Shaping a minibinder against a Microgenomates carrier domain

The target is a carrier domain-containing protein from the Microgenomates group, or possibly one domain of it. Its site is mostly helical, with greasy side chains lying among charged ones.

Target sequence: MDQTAQSIYKRIAEIVSEVTGSELSDVTPSADLHEDLGMSEIEIAMLVSHIEDEFEILLPKREVKRMMNVFEPVRVANLVELVLEEV

Starting binder, 86 residues: ERIRRELEEAREELRREIERNPGDFSEDLNAMARILLNGELSTPEGRDKFLRYMRRFLESPSTPEEAYVFRLILRTFSLYERVRRQ

Backbone model:
């Protein structure tokens, strides 16, 4: 992971830790938002809002929908890639 | 105290955007805004209703103006949840 991606990852991990109350060490790049981090729809809505504010971006509706779908895996690393594409 | 002030400012901004051109926004977007502005999030039923409208809104295309208002909605929702958790 390059420096830019590492920086984005650290910022996203901080946000996830704040939203969920999880230990920062549990928010790994491979952690799934649903299965591993147990994020509710409420927490995911908060996560979207914090990411949009932190990075001054608008996440596409299809990606927000994907994050809300508990049957579709979404890892922290996927969020890092998404932010990289939008910045 | 700061978070509550931020919440009230967010609700005021949301109200202004919705009222400027109320016919420009989808039914689902307006419903989400009404729930945030009317205090309905204080109940589990209101929260469930908000989430249902959000899911419906996410299934359809939106205009740039709707995308901006949706960001205000999510920010207001997030602030409300932070206040509730205190």
């Amino acid at each position: 992971m390059d420096q830019t991606a590492q920086s984005i990852y650290k910022r996203i991990a901080e946000i996830v830790s704040e939203v969920t109350g999880s230990e920062l060490s549990d928010v790994t790049p491979s952690a799934d938002l649903h299965e591993d981090l147990g994020m509710s729809e409420i927490e995911i809505a908060m996560l979207v809002s914090h990411i949009e504010d932190e990075f001054e971006i608008l996440l596409p509706k299809r990606e927000v929908k994907r994050m809300m779908n508990v049957f579709e895996p979404v890892r922290v690393a996927n969020l890092v890639e998404l932010v990289l594409e939008e910045v | 105290e700061r978070i509550r002030r931020e919440l009230e400012e967010a609700r005021e901004e949301l109200r202004r955007e919705i009222e400027r051109n109320p016919g420009d926004f989808s039914e689902d977007l307006n419903a989400m805004a009404r729930i945030l502005l009317n205090g309905e999030l204080s109940t589990p039923e209101g929260r469930d209703k908000f989430l249902r409208y959000m899911r419906r809104f996410l299934e359809s295309p939106s205009t740039p103006e709707e995308a901006y208002v949706f960001r205000l909605i999510l920010r207001t929702f997030s602030l409300y949840e932070r206040v509730r958790r205190q």

The binder's third and fourth helices, and the loop between them, face a surface that includes the target's Glu41, Ile42, Met46, Val48, Lys61 and Val64. All structures and binding effects here are computed, not measured. Each step makes replacements in the binder and is judged against the incumbent, the best design so far.

Problem: If we make F57Q and R75Q, do we lose predicted affinity?

Solution: Yes, a great deal. On helix 3, Gln57 meets the target's Lys61 much as phenylalanine did. On helix 4, Gln75 lacks the charge for arginine's salt bridge to target Asp53. The binder gains contacts with target Ala45 and His50, but its Leu74 leaves Val48. Neither replacement can be singled out.

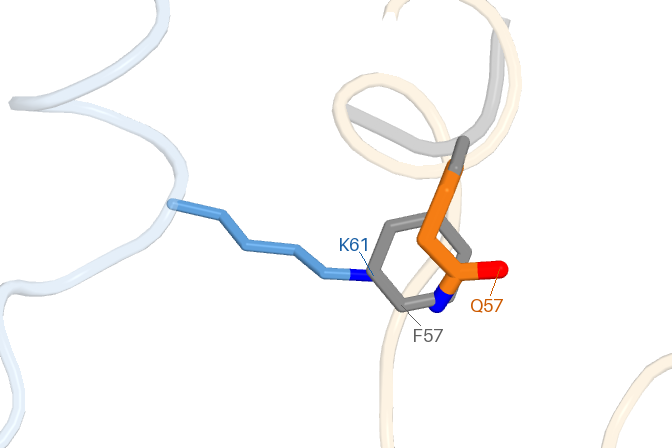
F57Q beside target Lys61, with the old side chain gray, the new one orange and target residues blue. Only one of the repeated predictions is pictured each time, with dashes for its possible hydrogen bonds; the text counts only contacts that most of the models share.

Problem: Predict the outcome of L58A and F77H on complex formation.

Solution: It is predicted to be strongly disfavoured, with no reliable pose. Binder Leu58 lay against the target's Lys61, Val64 and Lys65, and Phe77 against Ile42 and Ala45. A shorter side chain and a more polar ring probably weaken both patches.

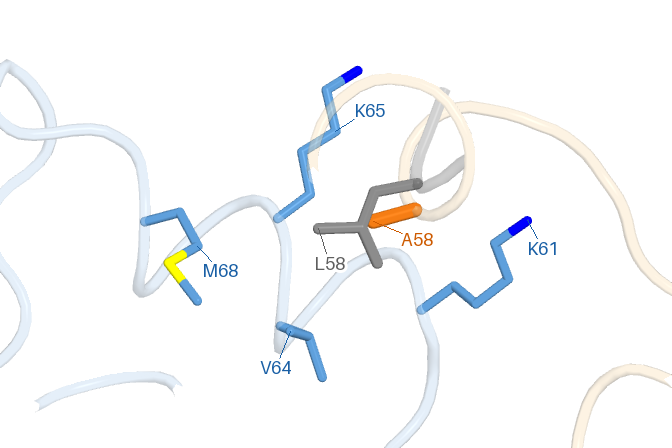
L58A, overlaid on the incumbent's pose, with target Lys61, Val64, Lys65 and Met68.

Problem: Classify the effect of L58K and L74I on predicted binding as increased, decreased or unchanged.

Solution: Sharply decreased, and the placement is uncertain. Lysine at binder position 58 would bring positive charge between the target's Lys61 and Lys65. Isoleucine also changes the shape that rested on target Val48, so either could contribute.

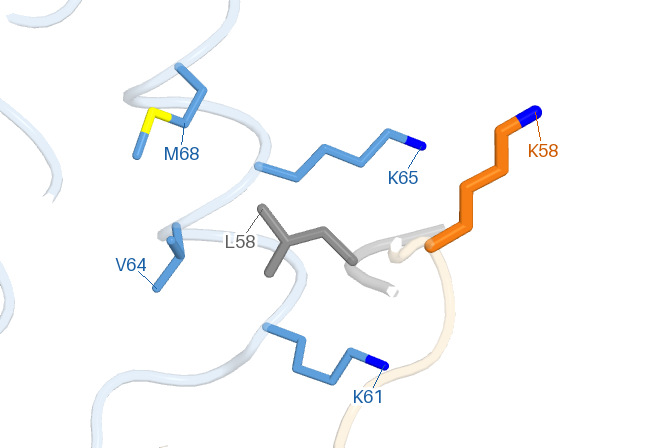
L58K, overlaid on the incumbent's pose, with target Lys61, Val64, Lys65 and Met68.

Problem: Is the R55K, L74V variant predicted to be a stronger binder?

Solution: No, weaker. Binder Lys55 preserves the salt bridge to target Glu41, and Val74 touches Ser49 as well as Val48. Binder Met54 loses target Met68, but such modest changes do not clearly explain the decline.

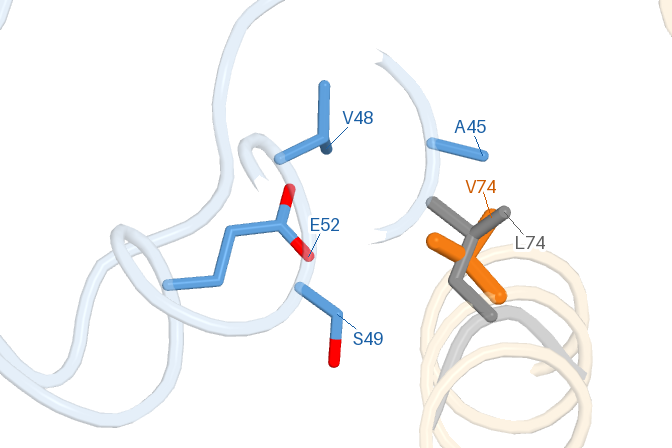
L74V with target Ala45, Val48, Ser49 and Glu52.

Problem: For predicted binding, is the L51F, R75L variant an upgrade or a downgrade?

Solution: An upgrade, and both replacements carry forward. On helix 3, Leu51 reached only the target's Ile42, while Phe51 spreads across Glu41, Ile42 and Ala45. Leu75 gives up the Asp53 salt bridge and just grazes target Ser49. Binder Met54 and Arg55 also lose some packing. The broader ring plausibly outweighs these losses, though it is not tested alone.

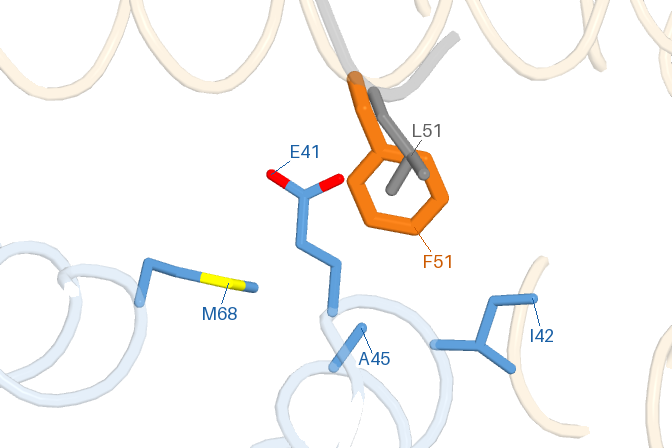
L51F with target Glu41, Ile42, Ala45 and Met68.

Problem: Do A67I and R85F cost us predicted affinity?

Solution: Yes, heavily. On helix 4, Ile67 packs against the target's Leu58 and Lys61, where alanine barely reached Leu58. But binder Arg85 hydrogen-bonded to the backbone of target Val19 and lay on Met46. Phenylalanine cannot donate that bond and finds no steady partner.

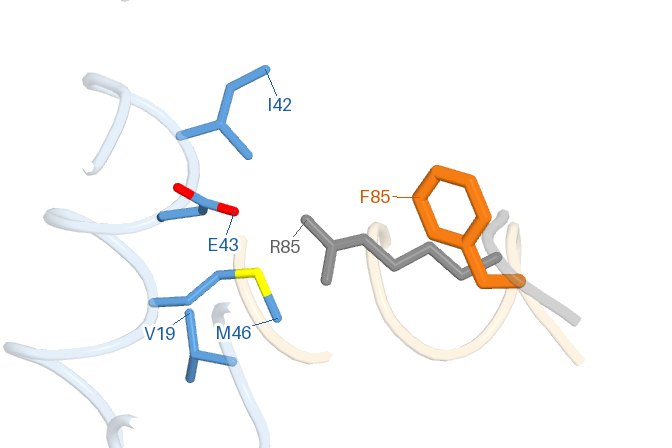
R85F with target Val19, Ile42, Glu43 and Met46.

Problem: Predict how L74V and S78V affect complex formation.

Solution: It is predicted to be much less favourable, with no dependable pose. Binder Leu74 sat on target Val48, and Ser78 on Met46. Val74 still docked in an earlier background, so a branched valine may crowd position 78, or two helix-unfriendly valines may be too many.

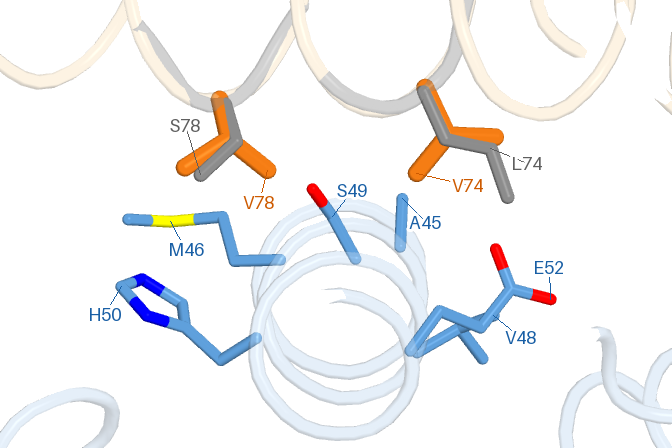
L74V and S78V, overlaid on the incumbent's pose, with target Ala45, Met46, Val48, Ser49, His50 and Glu52.

Problem: With F51Y and S60N, is predicted binding increased, decreased or unchanged?

Solution: Greatly decreased, leaving the pose unresolved. Tyrosine adds a hydroxyl to the ring that covered target Glu41, Ile42 and Ala45, which could be costly to bury. In the binder's loop, Ser60 bonded to target Lys61 through its backbone, something asparagine could in principle also do.

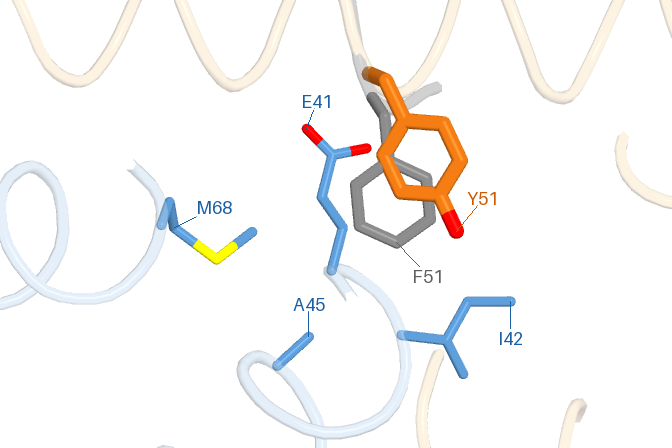
F51Y with target Glu41, Ile42, Ala45 and Met68.

Problem: Do F51T and S62D make a stronger binder in the model?

Solution: No, a far weaker one. Little Thr51 only brushes the target's Glu41 and Ile42. In the loop, Asp62 hardly meets target Lys61 despite their opposite charges, whereas serine packed against it. Binder Met54 gains target Ala45 and Met68, but binder Leu58 loses Lys61.

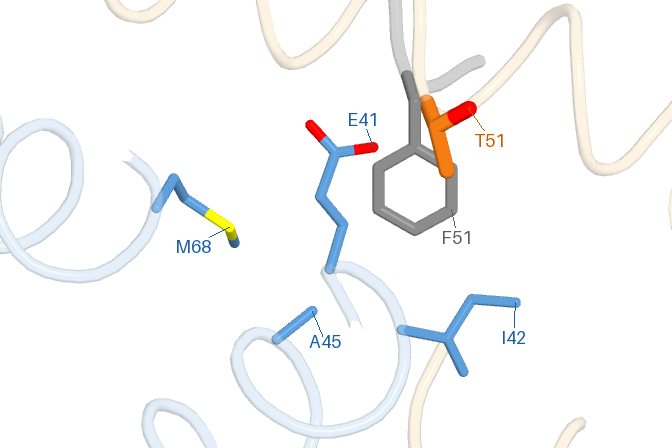
F51T with target Glu41, Ile42, Ala45 and Met68.

Problem: Is the M54K, L74N variant a predicted upgrade or downgrade?

Solution: A steep downgrade, without a trustworthy pose. Binder Met54 only skimmed target Met68, while Leu74 packed on Val48. Both replacements bring polar groups to greasy neighbours, probably shedding water for little return.

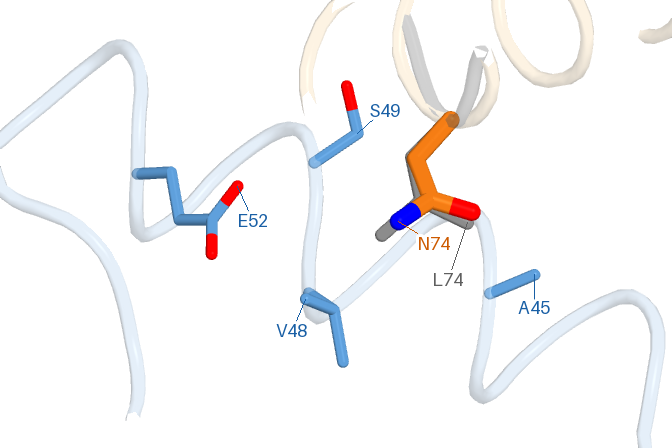
L74N, overlaid on the incumbent's pose, with target Ala45, Val48, Ser49 and Glu52.

Problem: If we make F51N and L74D, does predicted affinity fall?

Solution: Yes, severely, and no convincing pose emerges. Asparagine removes the binder's ring from target Ile42 and Ala45. Aspartate would set a charge against target Val48 and near Glu52, a likely mismatch with both.

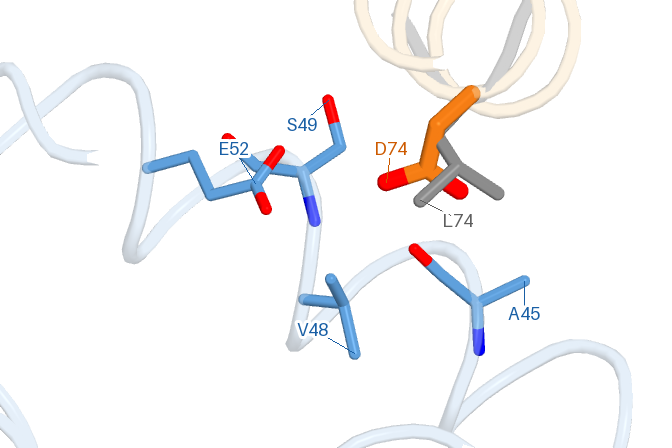
L74D, overlaid on the incumbent's pose, with target Ala45, Val48, Ser49 and Glu52.

Problem: Predict what A67M and E81K do to complex formation.

Solution: It is predicted to suffer badly, and the docking is unsettled. Methionine adds bulk where binder Ala67 grazed target Leu58. Lysine reverses the charge of binder Glu81, which packed on target Ile42 and Met46. The contacts do not tell us which matters more.

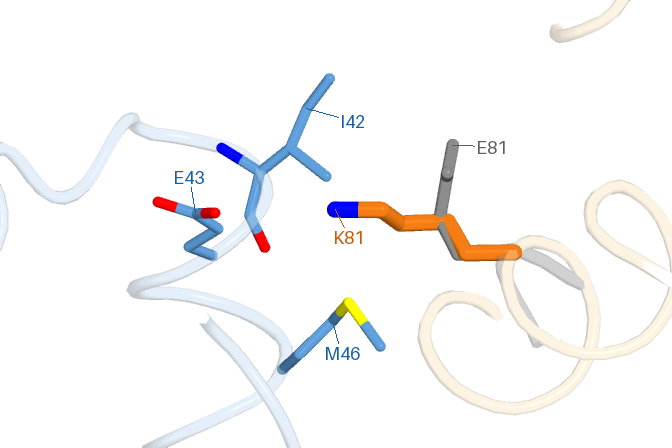
E81K, overlaid on the incumbent's pose, with target Ile42, Glu43 and Met46.

Problem: Classify the predicted effect of S60N and L75A on binding.

Solution: Essentially unchanged, so the incumbent stays. Binder Asn60 keeps the backbone hydrogen bond to target Lys61, and Ala75 grazes Ser49 as leucine did. Neither side chain seems critical, which points to tyrosine as the likelier problem in the F51Y, S60N step.

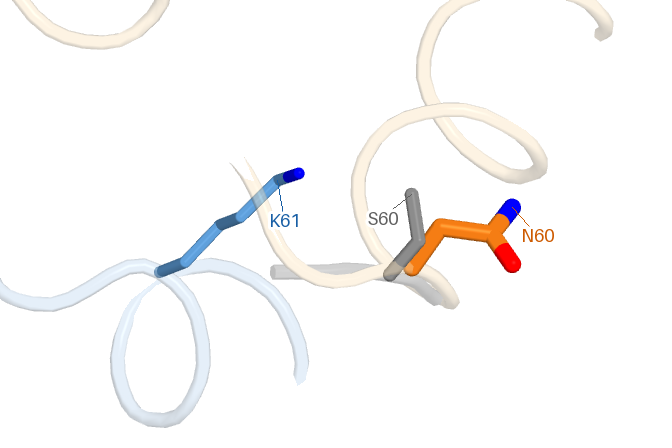
S60N beside target Lys61.

Problem: Is the R55D, S62A variant expected to bind more strongly?

Solution: No, far more weakly, with no credible pose. Aspartate would turn binder Arg55's salt bridge with target Glu41 into a repulsion. Alanine also strips the hydroxyl from binder Ser62, which rested on target Lys61.

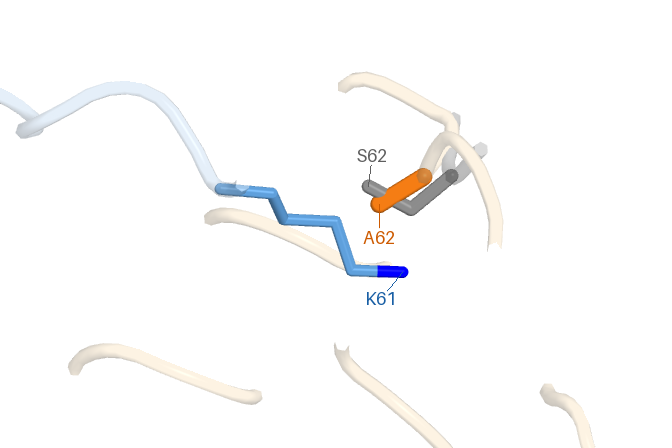
S62A, overlaid on the incumbent's pose, beside target Lys61.

Problem: Are M54Q and P61V an upgrade or a downgrade for modelled binding?

Solution: A large downgrade. Binder Gln54 and Val61 only skim the target's Met68 and Lys61 respectively, like their predecessors, but binder Ser62 loses its packing on Lys61. Removing proline may loosen the loop, though the contacts explain little here.

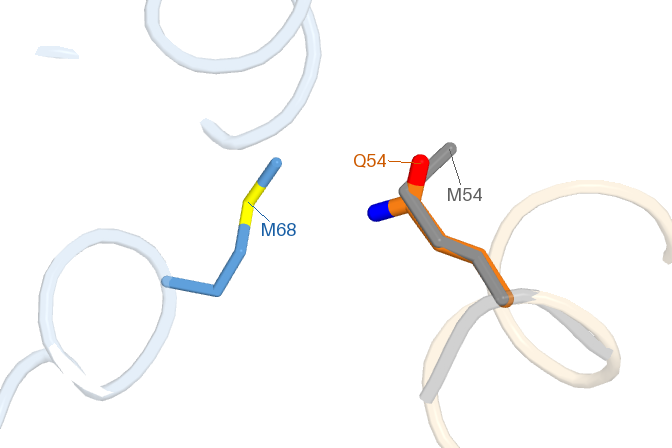
M54Q beside target Met68.

Problem: Do we give up predicted affinity with F51D and R71E?

Solution: Yes, a lot, and the pose becomes unreliable. Binder Arg71, on helix 4, hydrogen-bonded to the backbone of target Glu52 and packed on Glu52 and Leu58. The new acids would face target Glu41 and Glu52, probably adding repulsion to the loss of the Phe51 ring.

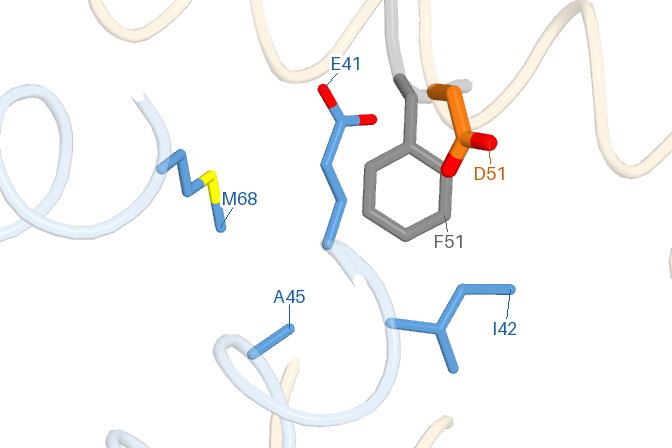
F51D with target Glu41, Ile42, Ala45 and Met68.

Problem: Predict the outcome of L75A and R85Y on complex formation.

Solution: It is predicted to be disfavoured. Binder Ala75 still grazes target Ser49, but Tyr85 keeps neither arginine's bond to Val19 nor its contact with Met46. Since L75A was tolerated earlier, R85Y is the likelier cause.

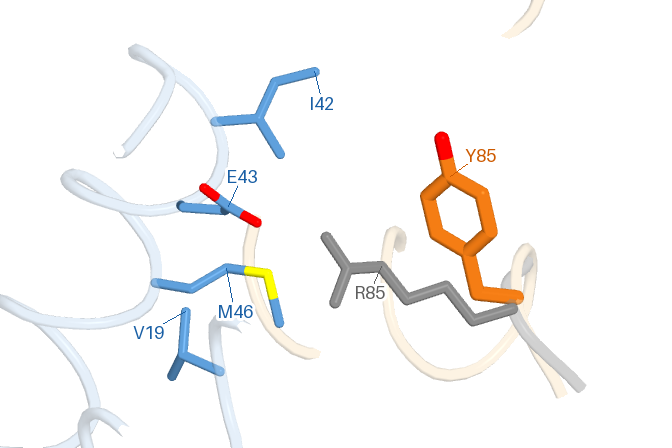
R85Y with target Val19, Ile42, Glu43 and Met46.

Problem: Do F57H and R85A increase predicted binding, decrease it or leave it unchanged?

Solution: They decrease it. Binder His57 retains the packing and backbone bond with target Lys61, while Ser62 trades packing for a hydrogen bond there. Ala85 is too short for target Val19 or Met46, again suggesting that arginine's reach matters.

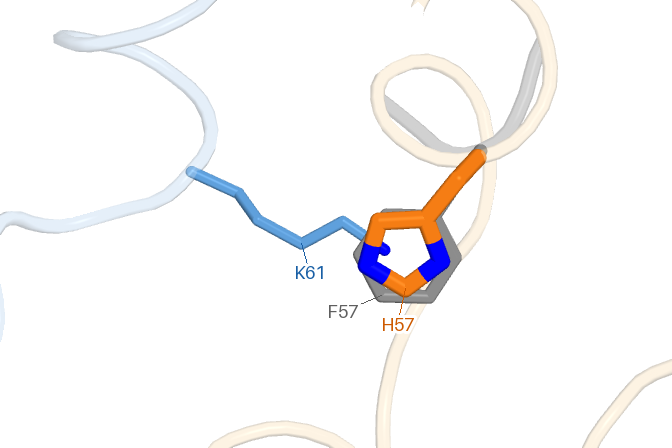
F57H beside target Lys61.

Problem: Is the R71A, F77L variant a stronger binder in the prediction?

Solution: Yes, stronger, and both replacements carry forward. Binder Ala71 gives up the bond to target Glu52 and barely reaches Glu52 or Leu58. Leu77 holds target Ile42 but, like Phe51, no longer packs on Ala45. Meanwhile binder Phe70 gains target Val64. Smaller side chains may let helix 4 settle differently, but neither can take sole credit.

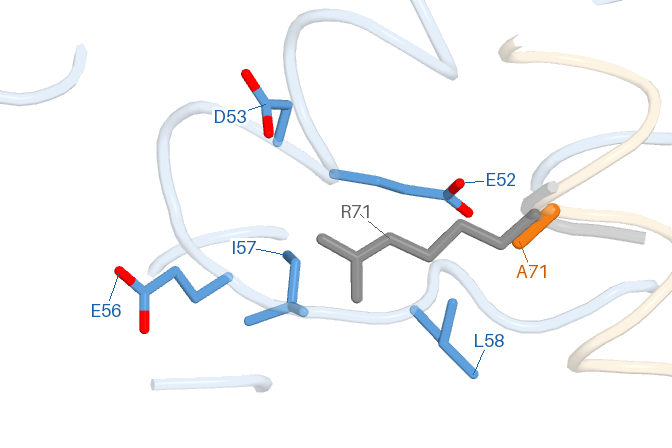
R71A with target Glu52, Asp53, Glu56, Ile57 and Leu58.

The best design overall combines L51F, R71A, R75L and F77L. Its modelled interface is confident, and it is predicted to bind far better than the start.

Final sequence: ERIRRELEEAREELRREIERNPGDFSEDLNAMARILLNGELSTPEGRDKFFRYMRRFLESPSTPEEAYVFALILLTLSLYERVRRQ

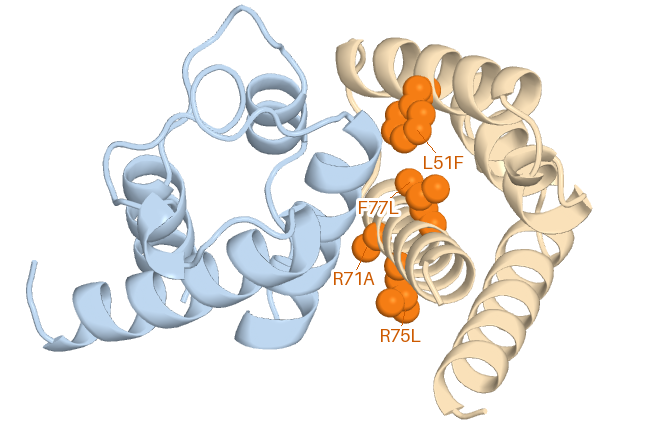
The final complex, with the target pale blue, the binder pale orange and side chains that differ from the start as orange spheres.

Because replacements come in pairs, the preferences at single positions are inferences. The predictions favour a greasy centre on the binder: Phe51 and Leu77 over target Ile42, Leu74 on Val48, Phe70 on Val64, Met54 on Met68, and Leu58 among Lys61, Val64, Lys65 and Met68. Small Ser78 and the longer Glu81 cover target Met46.

Around that centre, they favour binder Arg55 paired with target Glu41, Glu59 paired with Lys65, and Arg85 reaching the Val19 backbone. Binder Phe57 and Ser60 hold target Lys61 through backbone bonds, with Ser62 alongside. Positions 71 and 75 can do without arginine, and alanine is tolerated at each.

The predictions argue against polar side chains at binder positions 51 and 74, alanine or lysine at 58, acids facing the target's glutamates, and giving up Arg85.